# A minibinder for the UPF0102 protein GSM42_05530

The target is the UPF0102 protein GSM42_05530 from Thermoactinomycetaceae.

Target sequence: MIDPRKETGRRGEDMAAGYLVSKGWELVARNWATNLGELDIVANDGLHVVFVEVRTTTSNQFGLGFQSVDYRKQQQVRRLATQFLQQQQMGDLPLRFDVISVLLSKERAFVDLQHLEGVF

Starting binder: SEEEREEREREAIIRILFEIIEEAEEKHPSPEIRELKEQFEKSIKRFLSLDVRILEPMVEFLEWLARKLEQ

Backbone model:
Amino acid sequence: MIDPRKETGRRGEDMAAGYLVSKGWELVARNWATNLGELDIVANDGLHVVFVEVRTTTSNQFGLGFQSVDYRKQQQVRRLATQFLQQQQMGDLPLRFDVISVLLSKERAFVDLQHLEGVF
Amino acid sequence: SEEEREEREREAIIRILFEIIEEAEEKHPSPEIRELKEQFEKSIKRFLSLDVRILEPMVEFLEWLARKLEQ
Repeated sequence: MIDPRKETGRRGEDMAAGYLVSKGWELVARNWATNLGELDIVANDGLHVVFVEVRTTTSNQFGLGFQSVDYRKQQQVRRLATQFLQQQQMGDLPLRFDVISVLLSKERAFVDLQHLEGVF
Repeated sequence: SEEEREEREREAIIRILFEIIEEAEEKHPSPEIRELKEQFEKSIKRFLSLDVRILEPMVEFLEWLARKLEQ
């Protein structure tokens, strides 16, 4: 039995991953978790280790629009990124934090995507 | 074997990706589609090792991009 909300989130994350690979990025990790939380996607764009937060919605009032990540979530992601870099021994690499917003239809068909680079 | 079948499936999807890019470039040339095509050409070896669940969304993304460029 699959929870519709979990399937929608998985679908959005898969779209984001496919999009990043289409740009030539390397997927370093997905759904990397500790007791502090989870990193959605960790990627390498050739210059940075990029920590990507994926937001999936089926609300289509005005399309995706700008979607900020609240300050508490930003701090959580930064702490998780520190843990990741230490465990992977990647502490000397430049890093960046991105957001990818994915709009799906209620039937979970891909509708739209917005990639905001370096937003925190 | 199942591994051989999966490899053939990945190759088929990758061929579809390039067909979409080539058609989009022919119909509506743009710096954006040209840059994407170059990135795909450099990435073929990596695509051959990807999970089909990543490759399939790439098809959807390219179809979406092609439609977007026609506007």

All structures and binding effects described here are computed, not measured.

## Along the binder's third helix

Candidate 1 makes the changes I21V, L48K and P57G, and its predicted affinity is higher than that of the starting binder, our first baseline. Binder positions 21 and 48 make no lasting target contact before or after. In the third helix, Pro57 rests against the target's Asp14 and Met15, whereas Gly57 only grazes them and Gly18. The binder's Arg53 now meets target Asp14, and its Ile54 shifts from target Val21 to Arg30. Removing the proline ring may let the helix settle differently, though no single change can take the credit. All three carry forward as the new baseline.

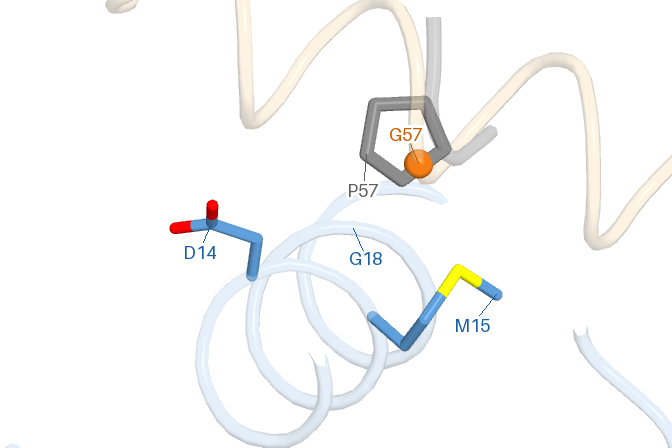
P57G beside target Asp14, Met15 and Gly18, with the old side chain in gray, the new in orange and target residues in blue. Throughout, dashed lines are the polar contacts of just the one model drawn; the text follows the consensus of the predictions, so the two can differ.

Candidate 2 combines I54P, F61L and W64F, and it is strongly disfavored by the calculation. In the baseline, binder Ile54 lies on target Ala17 and Arg30, and binder Phe61 on target Tyr19, Ser22 and Phe110. Binder Trp64 covers target Phe110 and Asp112 and hydrogen-bonds to the Val111 backbone. With all three altered, the binder cannot be placed reliably, so there are no new contacts to compare.

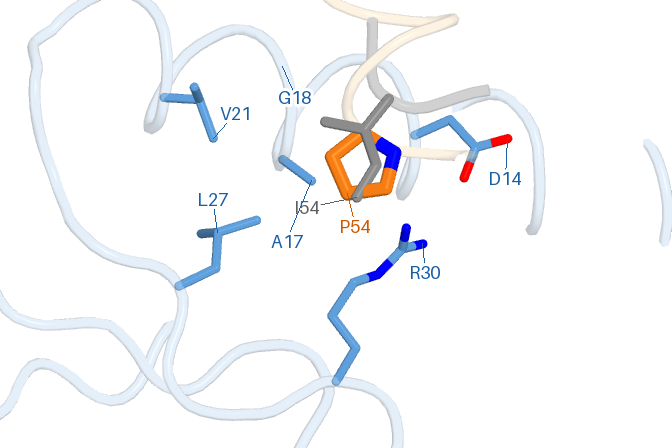
I54P among target Ala17, Val21, Leu27 and Arg30.

With R53P, I54P and F61L, candidate 3 has a much lower predicted affinity. It removes the binder's Arg53, which forms a salt bridge with target Asp14, and again no dependable complex emerges. Proline lacks the backbone NH that helical hydrogen bonds use, so two in a row could distort the start of the third helix. The lost ring at 61 may contribute too.

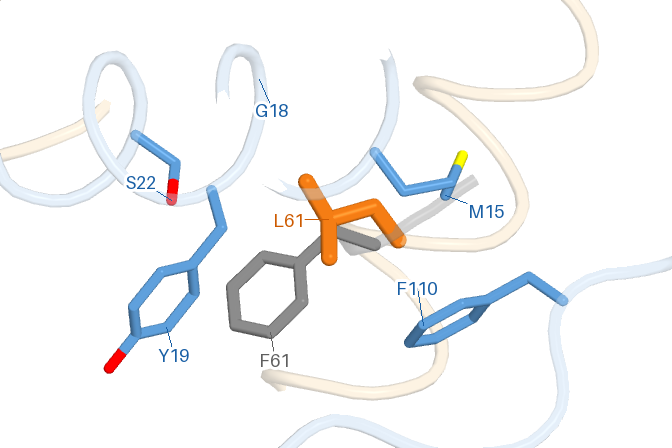
F61L near target Tyr19, Ser22 and Phe110.

Candidate 4 brings D51E, R53Q and W64F, and it outperforms the baseline in silico. In the binder's loop, Asp51 has no steady partner, but the longer Glu51 reaches target Arg30 to form a salt bridge. Binder Gln53 still touches target Asp14, giving up the salt bridge there but also removing a positive charge from beside target Arg10. Binder Phe64 stays on target Phe110 and Asp112 without tryptophan's hydrogen bond, and binder Phe61 leaves target Ser22. Better charge matching is a plausible explanation, and W64F is at least tolerated here. This candidate becomes the baseline.

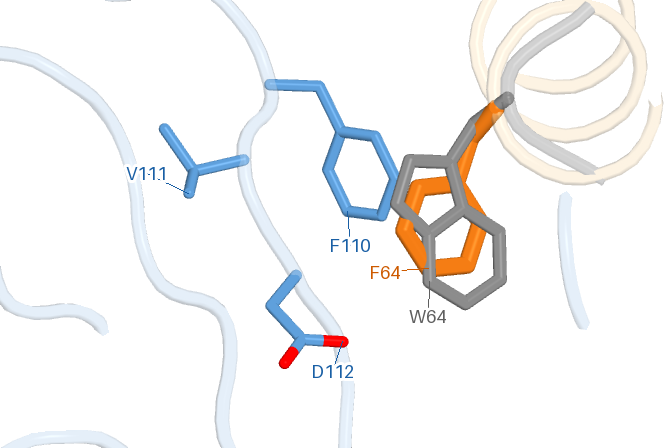
W64F against target Phe110, Val111 and Asp112.

## The target helix from Arg11 to Ser22

F40Y, I54Y and M58W make up candidate 5, and the predicted effect is strongly negative. In the baseline, binder Phe40 meets target Ser22, binder Ile54 sits against target Ala17, Leu27 and Arg30, and binder Met58 covers target Gly18 and Val21. Every replacement is larger, and the modelled binder finds no convincing position. Small residues such as alanine and glycine let helices approach closely, so added bulk opposite them may force the partners apart.

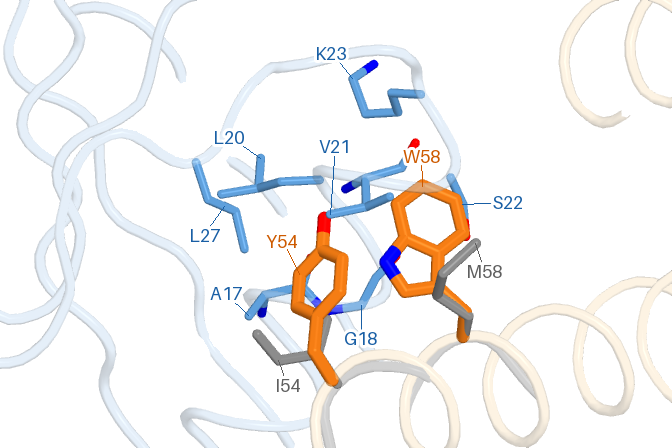
I54Y and M58W, overlaid on the baseline pose, near target Ala17, Gly18, Val21 and Leu27.

Candidate 6, carrying L36A, F47D and E60R, is expected to reduce affinity sharply. Binder Leu36 only brushes target Ser22, but binder Phe47 rests on target Val21, and binder Glu60 pairs with target Arg11 while lying along Met15. The new arrangement is uncertain. Chemistry suggests two problems: aspartate puts a charge against a hydrophobic valine, and arginine at 60 would face another arginine.

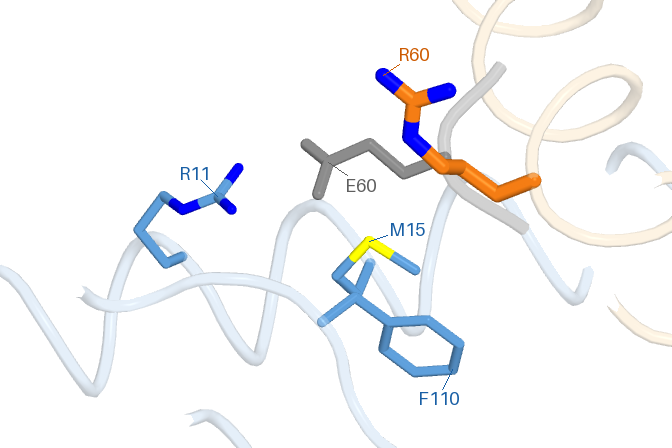
E60R, overlaid on the baseline pose, with target Arg11, Met15 and Phe110.

Candidate 7 introduces Q53N, I54Q and E60V, and it underperforms by a wide margin in silico. Its placement is too uncertain to read contacts from. Judging from the baseline, it shortens the side chain touching target Asp14, puts a polar amide against target Ala17 and Leu27, and removes the acidic partner of target Arg11. Any of these could matter.

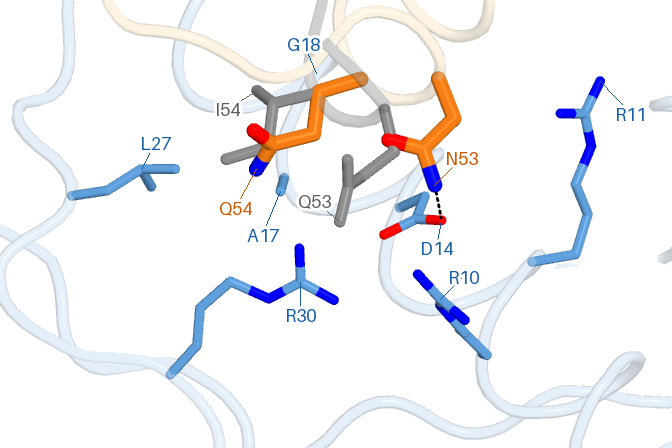
I54Q and Q53N near target Asp14, Ala17, Leu27 and Arg30.

For candidate 8, with Q39K, E60L and R67S, predicted affinity is far lower. The binder's Gln39 hydrogen-bonds to the backbone of target Ser22, whereas Lys39 merely skims target Lys23. Binder Ser67 loses the faint contact that arginine has with target Phe110. Binder Leu60 keeps the packing on target Met15 but cannot form the salt bridge to Arg11. The two lost polar interactions are likely causes, although their shares cannot be separated.

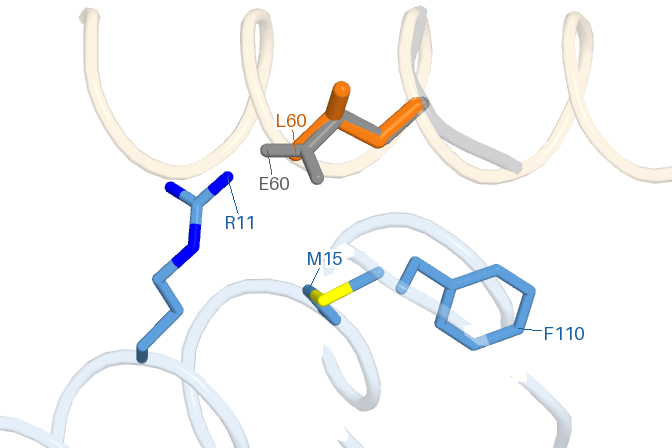
E60L beside target Arg11, Met15 and Phe110.

Candidate 9 contains E51H, M58E and R67K, and the calculation heavily disfavors it. No trustworthy complex results. Histidine, usually neutral, is a poor substitute for the glutamate paired with target Arg30. Binder Glu58 would bring a charge to where methionine covers target Gly18 and Val21, and burying an unpaired charge is generally costly. The conservative change at the marginal position 67 seems a less likely cause.

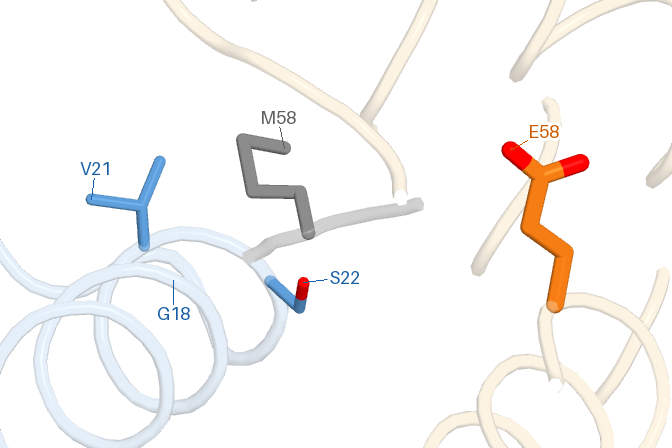
M58E, overlaid on the baseline pose, facing target Gly18, Val21 and Ser22.

## The target patch of Ala17, Leu27 and Arg30

Candidate 10 makes only I54P, and the predicted effect is large and negative. Without the isoleucine spanning target Ala17, Leu27 and Arg30, the binder has no well-defined position. Proline probably cannot fill the same space, and it may also disturb the helix. This change alone could account for candidates 2 and 3, though that does not clear their other changes.

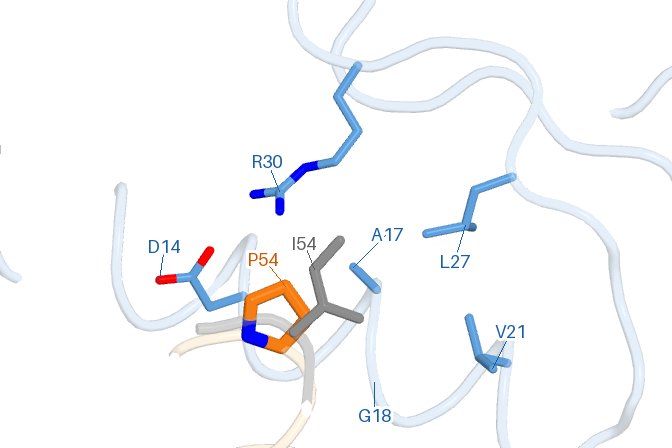
I54P facing target Ala17, Leu27 and Arg30.

R46A, I54V and F61L, together in candidate 11, are expected to reduce affinity greatly. Binder Ala46 loses arginine's hydrogen bond to the backbone of target Trp25. Binder Val54, one carbon smaller than isoleucine, keeps target Ala17 but misses Leu27 and Arg30. Binder Leu61 retains target Tyr19 and Phe110 and adds Met15. Among other shifts, binder Glu51 comes near the like-charged target Asp14, and binder Phe64 leaves target Asp112. The smaller side chains seem to alter the fit well beyond their own sites.

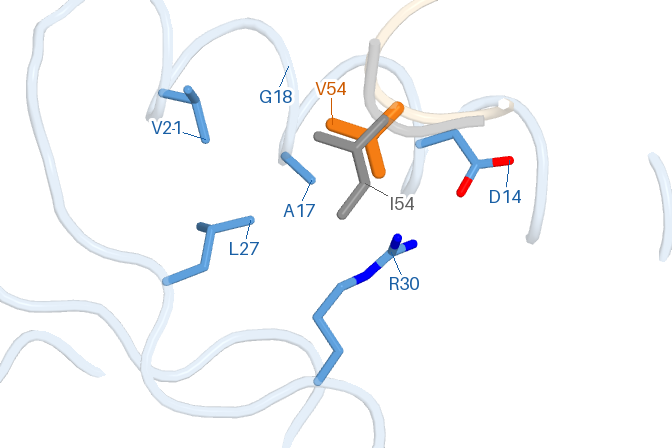
I54V with target Asp14, Ala17, Leu27 and Arg30.

Candidate 12 carries E51L, I54Y and G57A, and it severely underperforms in silico. Its docking is unresolved, so the explanation rests on the baseline. Leucine cannot keep the salt bridge to target Arg30, tyrosine may overfill the isoleucine site, and even alanine's methyl group could crowd the spot where binder Gly57 passes target Asp14, Met15 and Gly18.

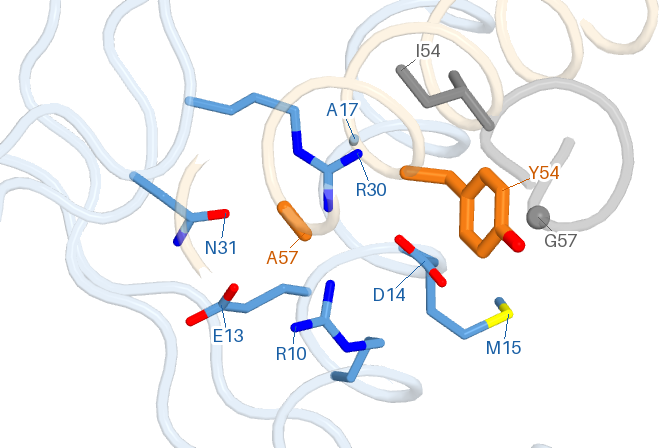
I54Y and G57A, overlaid on the baseline pose, near target Asp14, Met15, Ala17 and Arg30.

## The binder's second helix and target Ser22

With Q39Y, F40S and E60Y, candidate 13 has a lower predicted affinity. Binder Tyr39 trades glutamine's hydrogen bond to the target Ser22 backbone for one to the Val21 backbone, and it lies across target Val21, Ser22 and Gly24. However, binder Ser40 no longer reaches target Ser22, and binder Leu50 leaves target Val21. Binder Tyr60 touches target Met15 and Phe110 but lacks the salt bridge to Arg11. The added packing apparently does not repay these losses.

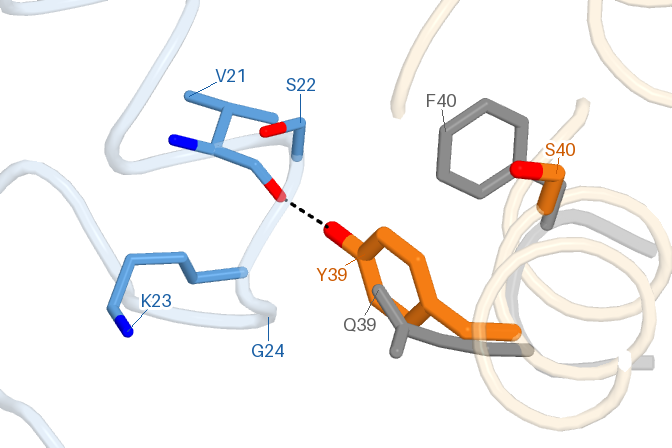
Q39Y and F40S beside target Val21, Ser22, Lys23 and Gly24.

Candidate 14 has the single change F40M and is strongly disfavored by the calculation. Binder Met40 touches target Ser22 as phenylalanine does, so the local contact does not explain the result. Binder Leu36, Gln39 and Ser43 even gain contacts, but binder Phe47 leaves target Val21 and binder Ile54 leaves target Arg30. The rigid ring may help hold the binder in a shape that seats those other residues.

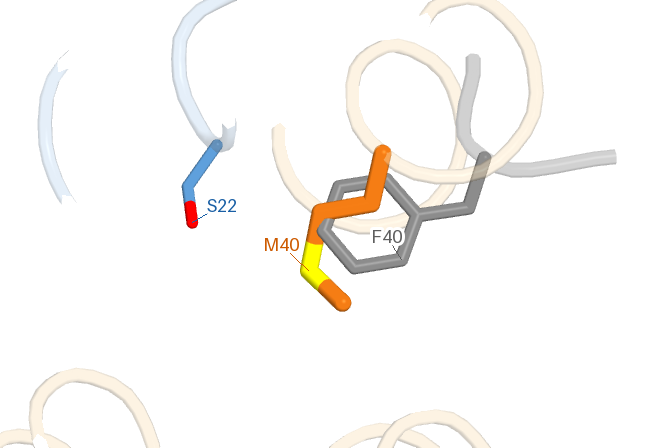
F40M next to target Ser22.

## From target Tyr19 and Phe110 across to Ala17

Candidate 15 has the single change F61Y, which is expected to enhance affinity. Binder Tyr61 lies against target Tyr19 and Phe110, just as phenylalanine does. Elsewhere, binder Gln39 gains contact with target Gly24, and binder Glu60 with target Phe110. No hydrogen bond to the target appears for the new hydroxyl, so the reason is unclear. Keeping the ring while adding a polar tip may refine the fit. Tyr61 joins the baseline.

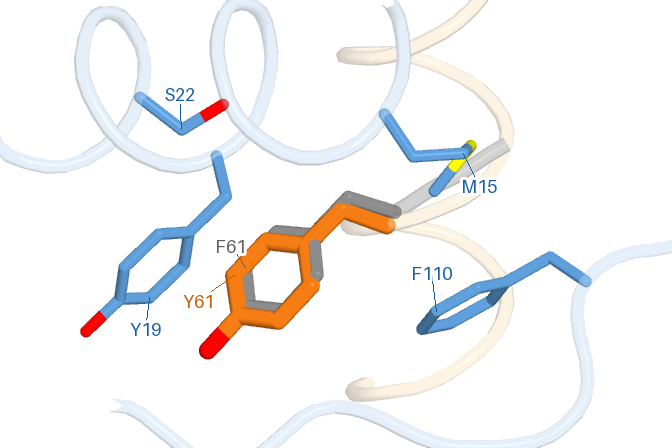
F61Y among target Met15, Tyr19, Ser22 and Phe110.

Candidate 16 applies I54P to this baseline, and predicted affinity is much lower. This time the contacts can be read: binder Pro54 touches target Ala17 but neither Leu27 nor Arg30. The salt bridge from binder Glu51 to target Arg30 also disappears, as do both contacts gained with F61Y. New contacts from binder Arg46 and Met58 apparently do not compensate. As with valine, the side chain seems too short to span the patch.

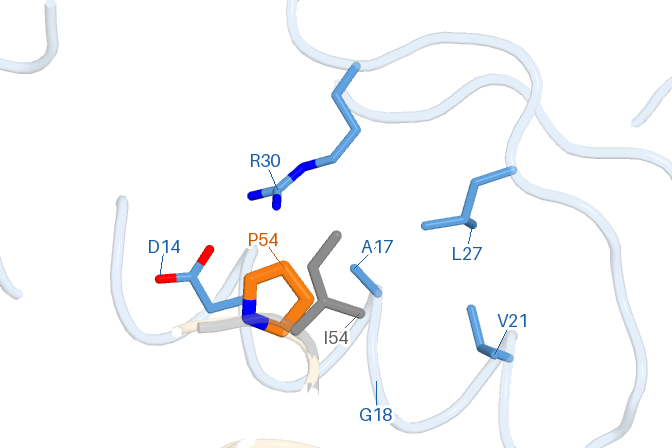
I54P beside target Ala17, Gly18, Leu27 and Arg30.

Y61L alone defines candidate 17, and its predicted effect is strongly negative. Binder Leu61 still meets target Tyr19 and Phe110, and it adds Met15. Yet binder Gln53, Ile54 and Phe64 lose their contacts with target Asp14, Arg30 and Asp112, respectively. A flat aromatic ring at 61 may position the whole third helix in a way that branched leucine cannot, even though leucine finds an extra neighbor.

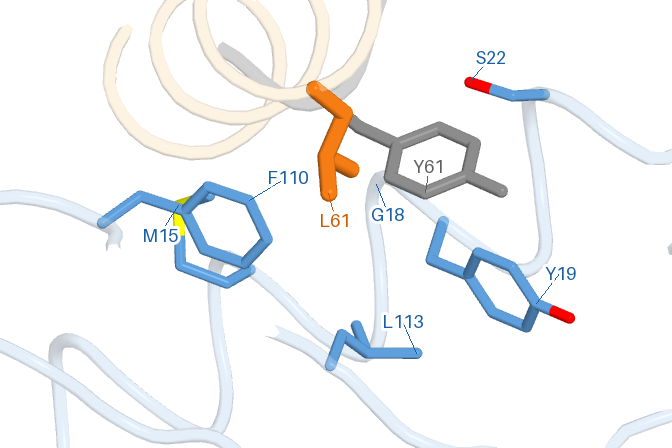
Y61L near target Met15, Tyr19 and Phe110.

Candidate 18 joins Q39D, I54P and Y61L, and it greatly underperforms the baseline in silico. The original side chains touch target Gly24, the Ala17 patch and the Tyr19–Phe110 pair, respectively, and the altered binder settles into no reliable arrangement. I54P and Y61L are each strongly disfavored alone, so little can be learned about Q39D.

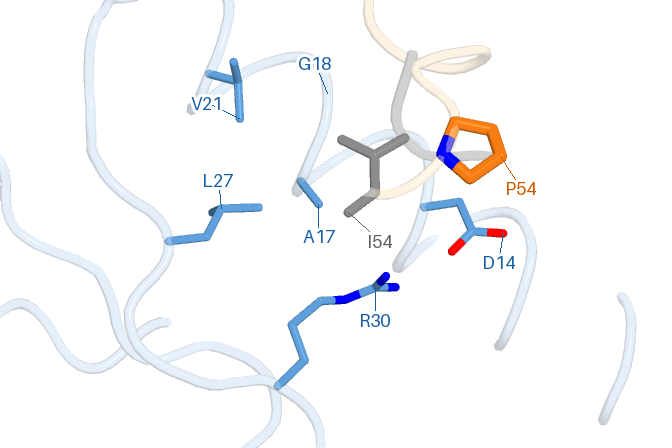
I54P, overlaid on the baseline pose, with target Ala17, Leu27 and Arg30.

## The binder's first helix

Candidate 19 makes R8A, and predicted affinity is essentially unchanged. Neither arginine nor alanine at this first-helix position keeps contact with the target, which fits the neutral result. The baseline retains Arg8.

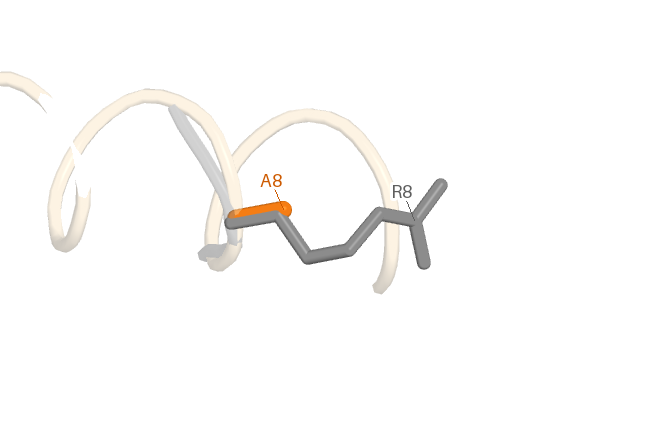
R8A on the binder, with no target residue close enough to show.

## The interface as a whole

The best design is candidate 15, which carries I21V, L48K, D51E, R53Q, P57G, F61Y and W64F. Its predicted affinity is far higher than that of the starting binder, and its interface is modelled with confidence.

Final binder: SEEEREEREREAIIRILFEIVEEAEEKHPSPEIRELKEQFEKSIKRFKSLEVQILEGMVEYLEFLARKLEQ

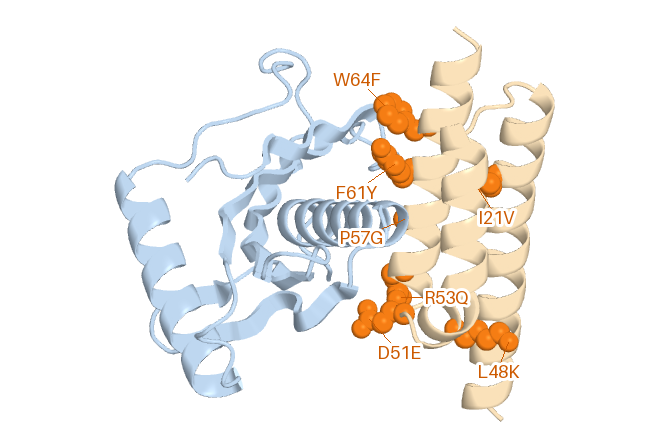
The final complex, with the target in pale blue, the binder in pale orange and side chains that differ from the start as orange spheres.

The predictions favor a closely fitted hydrophobic center on the binder. Ile54 spans target Ala17, Leu27 and Arg30, while binder Met58, Phe47 and Leu50 gather around target Val21. Aromatic rings are favored at binder position 40, over target Ser22, and at 61, against target Tyr19 and Phe110, where tyrosine leads phenylalanine. Binder Phe64 extends the packing to target Asp112.

Around this center, the favored design offers Glu51 and Glu60 to the target's Arg30 and Arg11, neutral Gln53 to its Asp14 and Gln39 to its Gly24, with tiny Gly57 facing the target helix. Support for these choices, as for Met58, Phe47 and Phe64, comes only from combined changes, and binder Leu50 is never varied.

The predictions argue most clearly against proline at binder position 54, leucine at 61 and methionine at 40. More tentatively, they advise against any other side chain tried at 54, extra bulk at 58, charges facing target Val21, and removing either glutamate from its arginine partner.